# Reading mutations in a minibinder for an AbiEii toxin

The target is a Paenibacillus nucleotidyl transferase, the AbiEii toxin of a type IV toxin–antitoxin system.

Target sequence: MDNAEPLLQAIEIIARAAAPAGAQWLIGGSTGLLLRGLELAVPPRDLDLYADDEAAGIMHEALRAYAVDEPQLSVSPIYRSVLSHYNVSGVQVELVGGFVVESGSNRYAVEVEDVLNPLRTPVAAGPYTVGVAPLAHELWFNVLRAREDRVALIAARMRKEQGLHTDALRLIASRNRLSAELRQHVSQLLI

Starting 63-residue minibinder: SLREIFRRLFLERYGYESDRFDEFMREFFRRYRRSGRRLSLEELLDEGFEEYEEMLNEKYRRI

Folding the sequences together gives this model.
């Protein structure tokens, strides 16, 4: 994991800075997959964090010494979030607040406190334990954004871990607008 | 002014204000002027919005 050492150092610094505030946040995206031991074709250069809108504001204040901008609402055809950016020991960090992903009629609102945090995978970062978003989140996210390379990688891991992700996938689907066709498609990926 | 046009069109399209869009479009228009291309203002604005959205999608793709 040649590229993981700088990422783990940055994560430890973030965890230390954020601990007094008690905000709920998770590591996600390519770094989350890397920390789960998935073999990415392109190693992540950036560290992505998920938080709900309120928690993202709290995180920004805790991380202000590292901030390179201020939180800004960002909307595209597929994505909505409040983004803020940090340089932590030379690692570029993006805080993705209140993340929403849309594709056609499908809508996935990423709920860290209510949904993902209870499902998180704990990872050690120095003396701290930090949370990595559940693989079920990453599957829904990557299917919706049509990242077929990521979908294939995630689905292959889930097939090897048969049964361990089913409840998380269902919980996320139950809280969101994900069509019967999309849910069927995702079910077929796991067979 | 172009700044006011950018602000109004962005607000109309996305429902919020962003100083980052104005900065982006000024740089985009600078590139256009150097390019030697000839576009109507409408065509140029359309391309600017498309490039802005592609930039945002690329940022999200890295996640």
């Amino acid at each position: 994991m040649d590229n993981a050492e700088p990422l783990l150092q940055a994560i430890e610094i973030i965890a230390r800075a954020a601990a007094p505030a008690g905000a709920q946040w998770l590591i996600g995206g390519s770094t989350g997959l890397l920390l789960r031991g998935l073999e990415l074709a392109v190693p992540p250069r950036d560290l992505d964090l998920y938080a709900d809108d309120e928690a993202a504001g709290i995180m920004h204040e805790a991380l202000r010494a590292y901030a390179v901008d201020e939180p800004q609402l960002s909307v595209s055809p597929i994505y909505r979030s409040v983004l803020s950016h940090y340089n932590v020991s030379g690692v570029q960090v993006e805080l993705v607040g209140g993340f929403v992903v849309e594709s056609g009629s499908n809508r996935y609102a990423v709920e860290v406190e209510d949904v993902l945090n209870p499902l998180r995978t704990p990872v050690a970062a120095g003396p701290y334990t930090v949370g990595v978003a559940p693989l079920a989140h990453e599957l829904w996210f990557n299917v919706l954004r049509a990242r077929e390379d990521r979908v294939a990688l995630i689905a292959a891991r889930m097939r090897k871990e048969q049964g361990l992700h089913t409840d998380a996938l269902r919980l996320i689907a139950s809280r969101n607008r994900l069509s019967a066709e999309l849910r069927q498609h995702v079910s077929q990926l796991l067979i | 002014s172009l700044r006011e046009i950018f602000r109004r069109l962005f607000l109309e399209r996305y429902g919020y204000e962003s100083d980052r869009f104005d900065e982006f479009m000024r740089e985009f228009f600078r590139r256009y002027r150097r390019s030697g291309r000839r576009l109507s203002l409408e065509e140029l604005l359309d391309e600017g919005f498309e490039e802005y959205e592609e930039m945002l999608n690329e940022k999200y793709r890295r996640i």

The site includes a strand and loop running from target Q72 to I78, a neighbouring surface formed by Y79, S81, L83 and F99, and a patch around Y50, V96 and F141, bordered by R145, R147 and R150. All structures and outcomes here come from computation, not experiment. Each mutant is compared with the baseline, the best design up to that point.

## R20Q and L56I

Q: Binder R20, in helix 2, forms a salt bridge with target D69 and touches Q72. Binder L56, in helix 3, rests against target S76. What happens with glutamine at 20 and isoleucine at 56?

A: Predicted affinity increases, and this mutant becomes the baseline. Q20 trades the salt bridge for hydrogen bonds to target S74 and the L73 backbone, while I56 lies along S74, V75 and S76. Branched isoleucine may fit this strand better, but neither mutation can be credited alone.

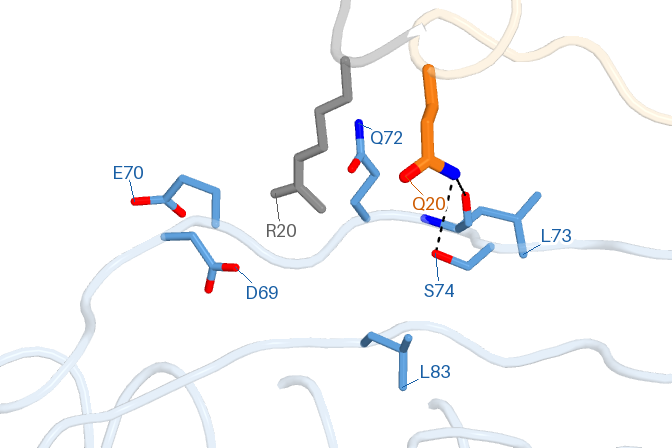
R20Q, with the old side chain gray, the new one orange, and target residues including D69, Q72, L73 and S74 blue. Only one of the repeated predictions is pictured each time, with dashes for its possible hydrogen bonds; the text follows the consensus of the predictions, so the two can differ.

## I56L and R61W

Q: Binder I56 covers target S74 to S76. Binder R61, also in helix 3, hydrogen-bonds through its backbone to target R145 and R147, with its positive charge near R147. How does leucine at 56 with tryptophan at 61 fare?

A: It ranks far lower, and the baseline stays. No reliable binding mode is predicted. Since the starting design docks with L56, the bulky tryptophan is a suspect, though it is not tested alone.

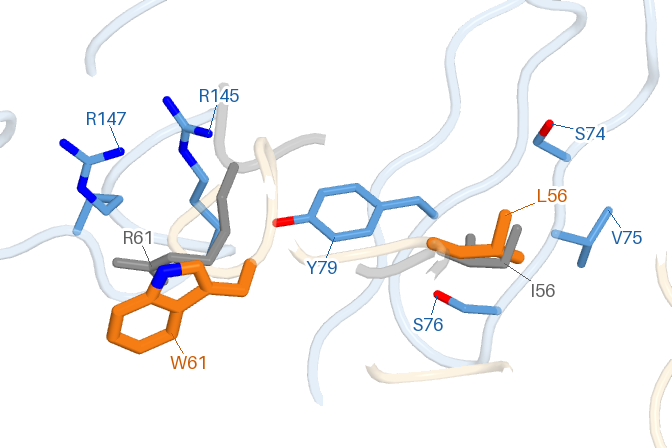
I56L and R61W laid onto the earlier design's pose, near target S74, V75, S76, R145 and R147.

## Y52M and I56V

Q: Binder Y52, in helix 3, hydrogen-bonds to the backbone of target V75, on the stretch that binder I56 touches. What do methionine at 52 and valine at 56 do?

A: The predicted effect is strongly negative, and both are dropped. The mutant cannot be placed with confidence. Methionine lacks the tyrosine hydroxyl and valine is shorter than isoleucine, so either could loosen the fit around target V75.

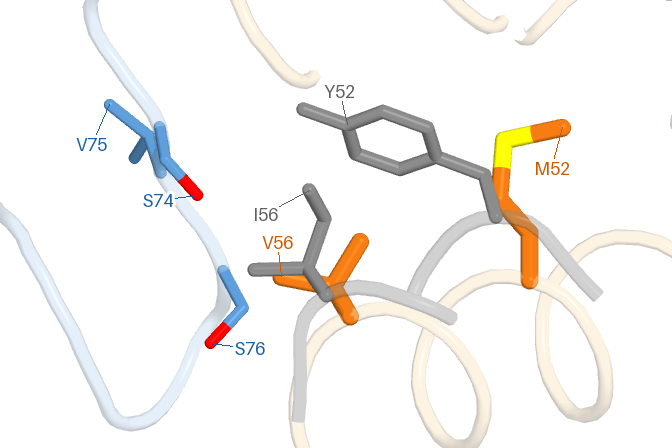
Y52M and I56V beside target S74, V75 and S76.

## Y60R

Q: Binder Y60, in helix 3, nestles among target S74, Y79, S81, L83 and F99. It hydrogen-bonds to S74 and S81, and through its backbone to R145. How does arginine compare?

A: It scores far below the baseline and is discarded. No dependable complex emerges, probably because a flexible, charged side chain is a poor substitute for a ring among hydrophobic neighbours.

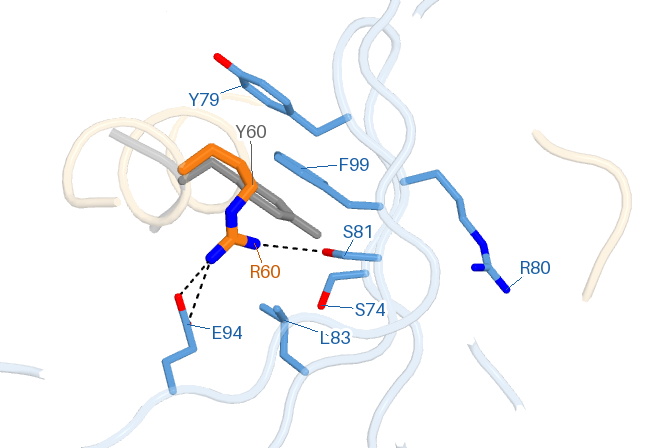
Y60R among target Y79, S81, L83 and F99.

## Y60W and I63M

Q: Binder Y60 sits between target Y79, L83 and F99. The binder's C-terminal I63 contacts target D48, V96, F99 and F141, with backbone hydrogen bonds to S30 and R150. What follows from tryptophan at 60 and methionine at 63?

A: Predicted affinity decreases sharply, so neither is kept. The binder's placement becomes uncertain. Tryptophan may be too large for the space, but methionine could share the responsibility.

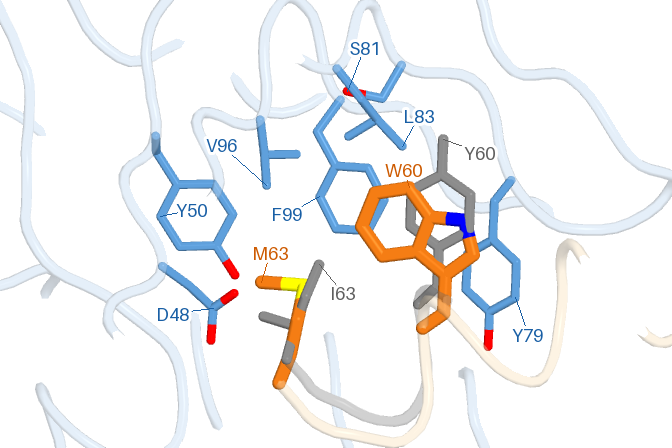
Y60W and I63M with target D48, Y50, Y79, L83, V96 and F99.

## N57Y

Q: Binder N57, in helix 3, hydrogen-bonds to target S76 and leans on Y79. What does tyrosine do here?

A: The mutant ranks lower, and N57 stays. Y57 only grazes target I78 and Y79, the S76 bond disappears, and binder I56 loses touch with target S74 and V75. The ring seems unable to replace a compact polar contact.

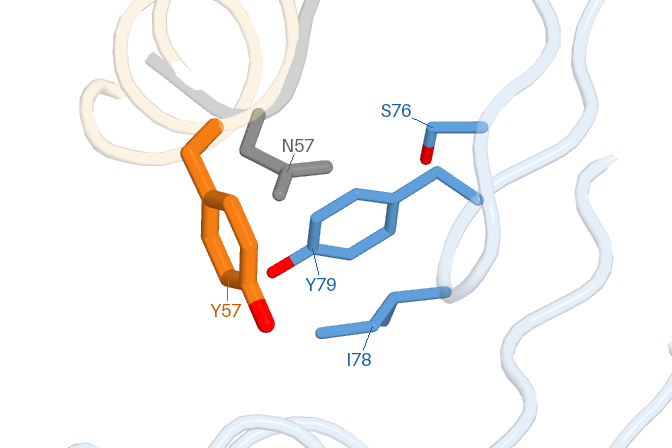
N57Y next to target S76, I78 and Y79.

## I63V

Q: Binder I63 reaches target D48, V96, F99 and F141. What if it becomes valine, one carbon smaller?

A: The predicted effect is negative, leaving the baseline in place. V63 retains target D48 and F141 and picks up Y50, but no longer reaches V96 or F99. Reduced hydrophobic coverage is a plausible cause.

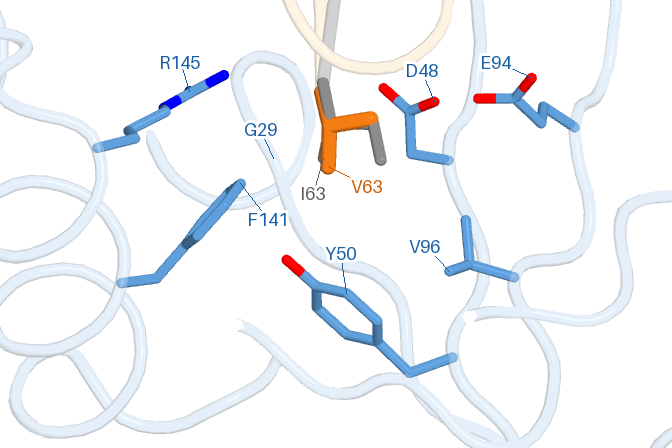
I63V near target D48, Y50, V96 and F141.

## Y60V

Q: The ring of binder Y60 meets target Y79, L83 and F99. How does valine, also hydrophobic, perform?

A: It ranks far lower and is set aside. There is no trustworthy docking to inspect, but valine is probably too short to span these residues.

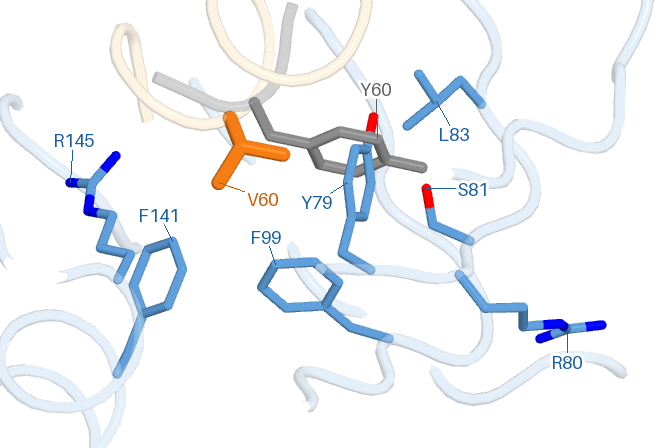
Y60V with target Y79, S81, L83 and F99.

## K59L

Q: Binder K59, in helix 3, only brushes target S74, L83 and E94. What is the effect of leucine?

A: Predicted affinity is essentially unchanged, and K59 remains. L59 settles against target L83, and binder F10 meets target V75, while backbone hydrogen bonds with target L73 and S30 are lost. These shifts may cancel or simply matter little.

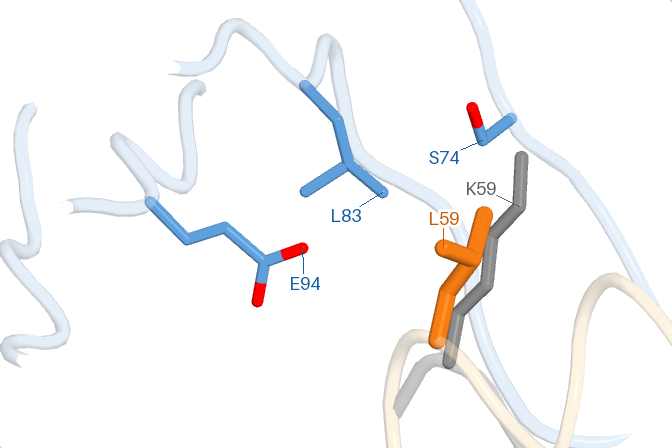
K59L beside target S74, L83 and E94.

## Y60F and R61S

Q: Binder Y60 hydrogen-bonds to target S74 and S81, and the backbone of binder R61 to target R145 and R147. What happens with phenylalanine at 60 and serine at 61?

A: The mutant scores about level with the baseline and is not adopted. F60 loses the serine hydrogen bonds but keeps the ring contacts, and S61 preserves the backbone bonds. Unless the mutations offset each other, the ring matters more than its hydroxyl, and position 61 works mainly through its backbone.

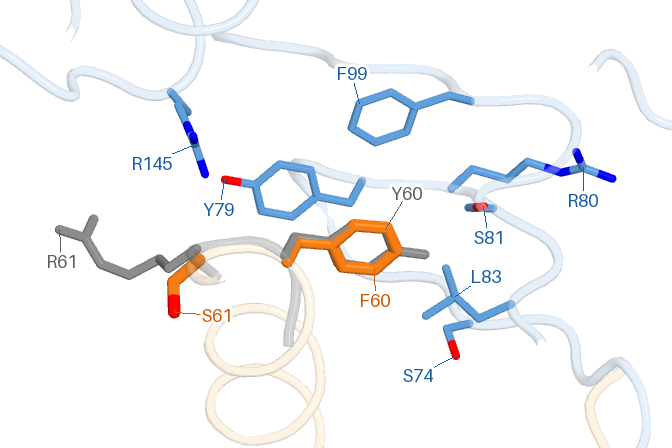
Y60F and R61S near target S74, Y79, S81, F99 and R145.

## N57E

Q: Binder N57 bonds to target S76 and touches Y79. How does the longer, negatively charged glutamate compare?

A: It ranks about the same, so the baseline holds. E57 keeps the S76 hydrogen bond and lies against target I78 and Y79. Compared with tyrosine, it suggests that a slim polar side chain suits this loop.

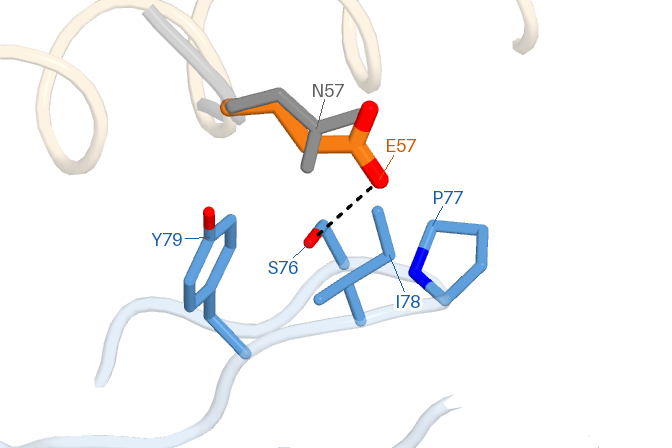
N57E alongside target S76, P77, I78 and Y79.

## N57T and I63M

Q: Binder N57 engages target S76 and Y79, while binder I63 meets target D48, V96, F99 and F141. What do threonine at 57 and methionine at 63 bring?

A: Predicted affinity decreases, and neither is carried forward. T57 and M63 keep those partners, so local packing does not explain the result. Hydrogen bonds to target S30, L73 and S74 vanish, hinting at a shifted fit that either mutation could cause.

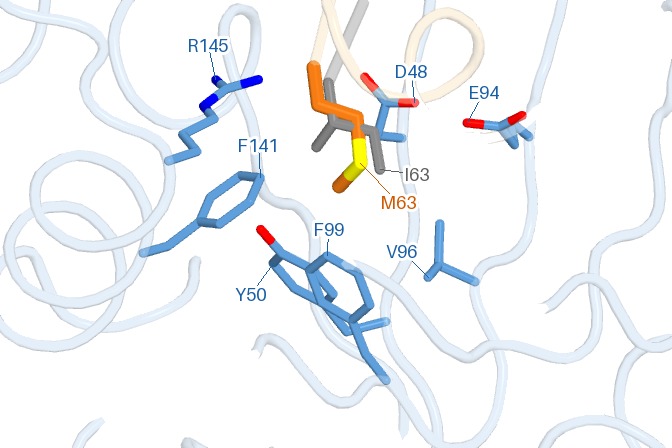
I63M among target D48, Y50, V96, F99 and F141.

## Q20F

Q: Binder Q20 touches target Q72 and hydrogen-bonds to S74 and the L73 backbone. What does phenylalanine change?

A: The predicted effect is roughly neutral, and Q20 stays. F20 retains only the Q72 contact, which suggests that glutamine's hydrogen bonds are dispensable.

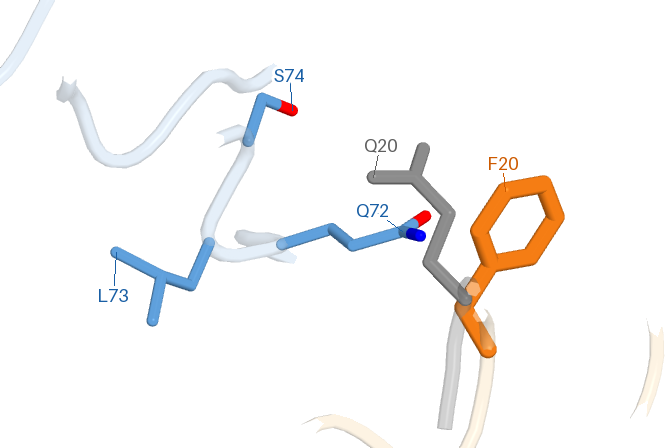
Q20F beside target Q72, L73 and S74.

## R62G

Q: Binder R62, in the C-terminal loop, lies against target R45, another positive residue. How does glycine fare?

A: It scores above the baseline and replaces it. The G62 backbone takes over the hydrogen bond to target S30 from binder I63, which gains target Y50 and loses V96. Relief of charge repulsion may help, although K59L and N57E also separate these charges without a gain. Glycine's flexibility may therefore contribute too.

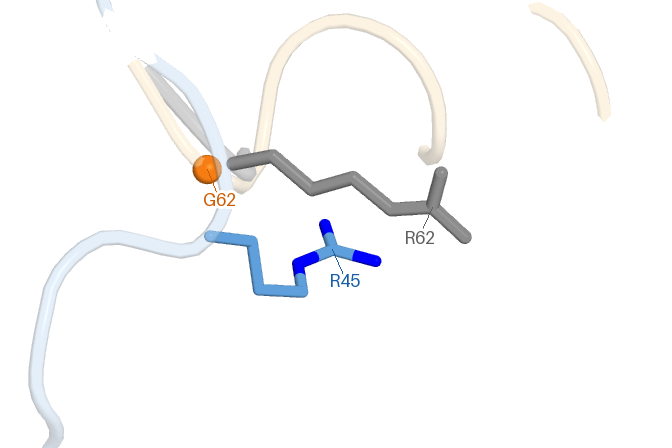
R62G next to target R45.

## L9R

Q: Binder L9, in helix 1, has no persistent contact with the target. What happens when it becomes arginine?

A: The mutant ranks higher and becomes the baseline. R9 makes no lasting target contact either. Elsewhere, binder Y16 gains a hydrogen bond to the target L73 backbone and binder I63 regains target V96, while other contacts lapse. The effect appears indirect, and the contacts do not settle its cause.

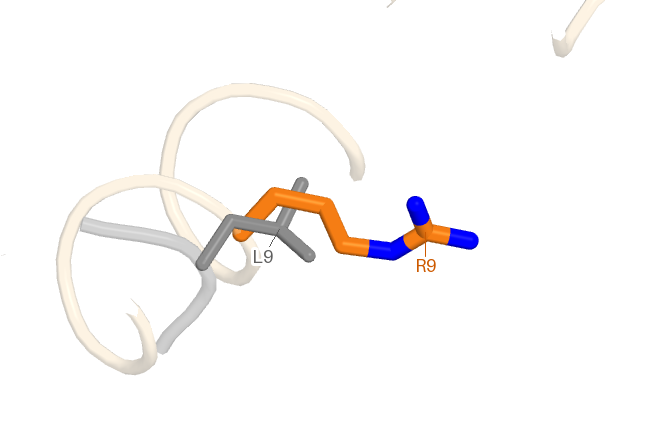
L9R, with no target residue close enough to be drawn.

## What this target wants from a binder

The best design carries L9R, R20Q, L56I and R62G. It ranks far higher than the start, with a confidently predicted interface.

Final sequence: SLREIFRRRFLERYGYESDQFDEFMREFFRRYRRSGRRLSLEELLDEGFEEYEEMINEKYRGI

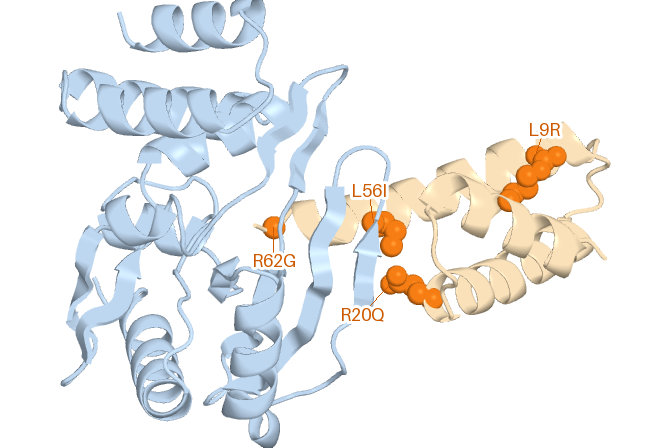
The whole final complex, with the target pale blue, the binder pale orange and side chains that differ from the start as orange spheres.

The predictions favor an interface carried by binder helix 3 and its tail. Position 60 calls for a tyrosine-sized or phenylalanine-sized ring against target Y79, L83 and F99. Isoleucine suits position 63, near target V96 and F141, and appears to suit position 56, along target S74 to S76. At 57, asparagine or glutamate supplies a hydrogen bond to target S76. Glycine is favored over arginine at 62, while the surrounding backbone engages target R145, R147 and R150.

Binder Y14 and Y16 add contacts around target V75, positions 20 and 59 tolerate the hydrophobic replacements tried, and arginine is favored over leucine at 9. The predictions argue against arginine or valine at 60, tyrosine at 57 and valine at 63. Tryptophan at 60 or 61, Y52M, I56V, N57T and I63M also warrant caution, though the evidence for each comes only from paired mutations.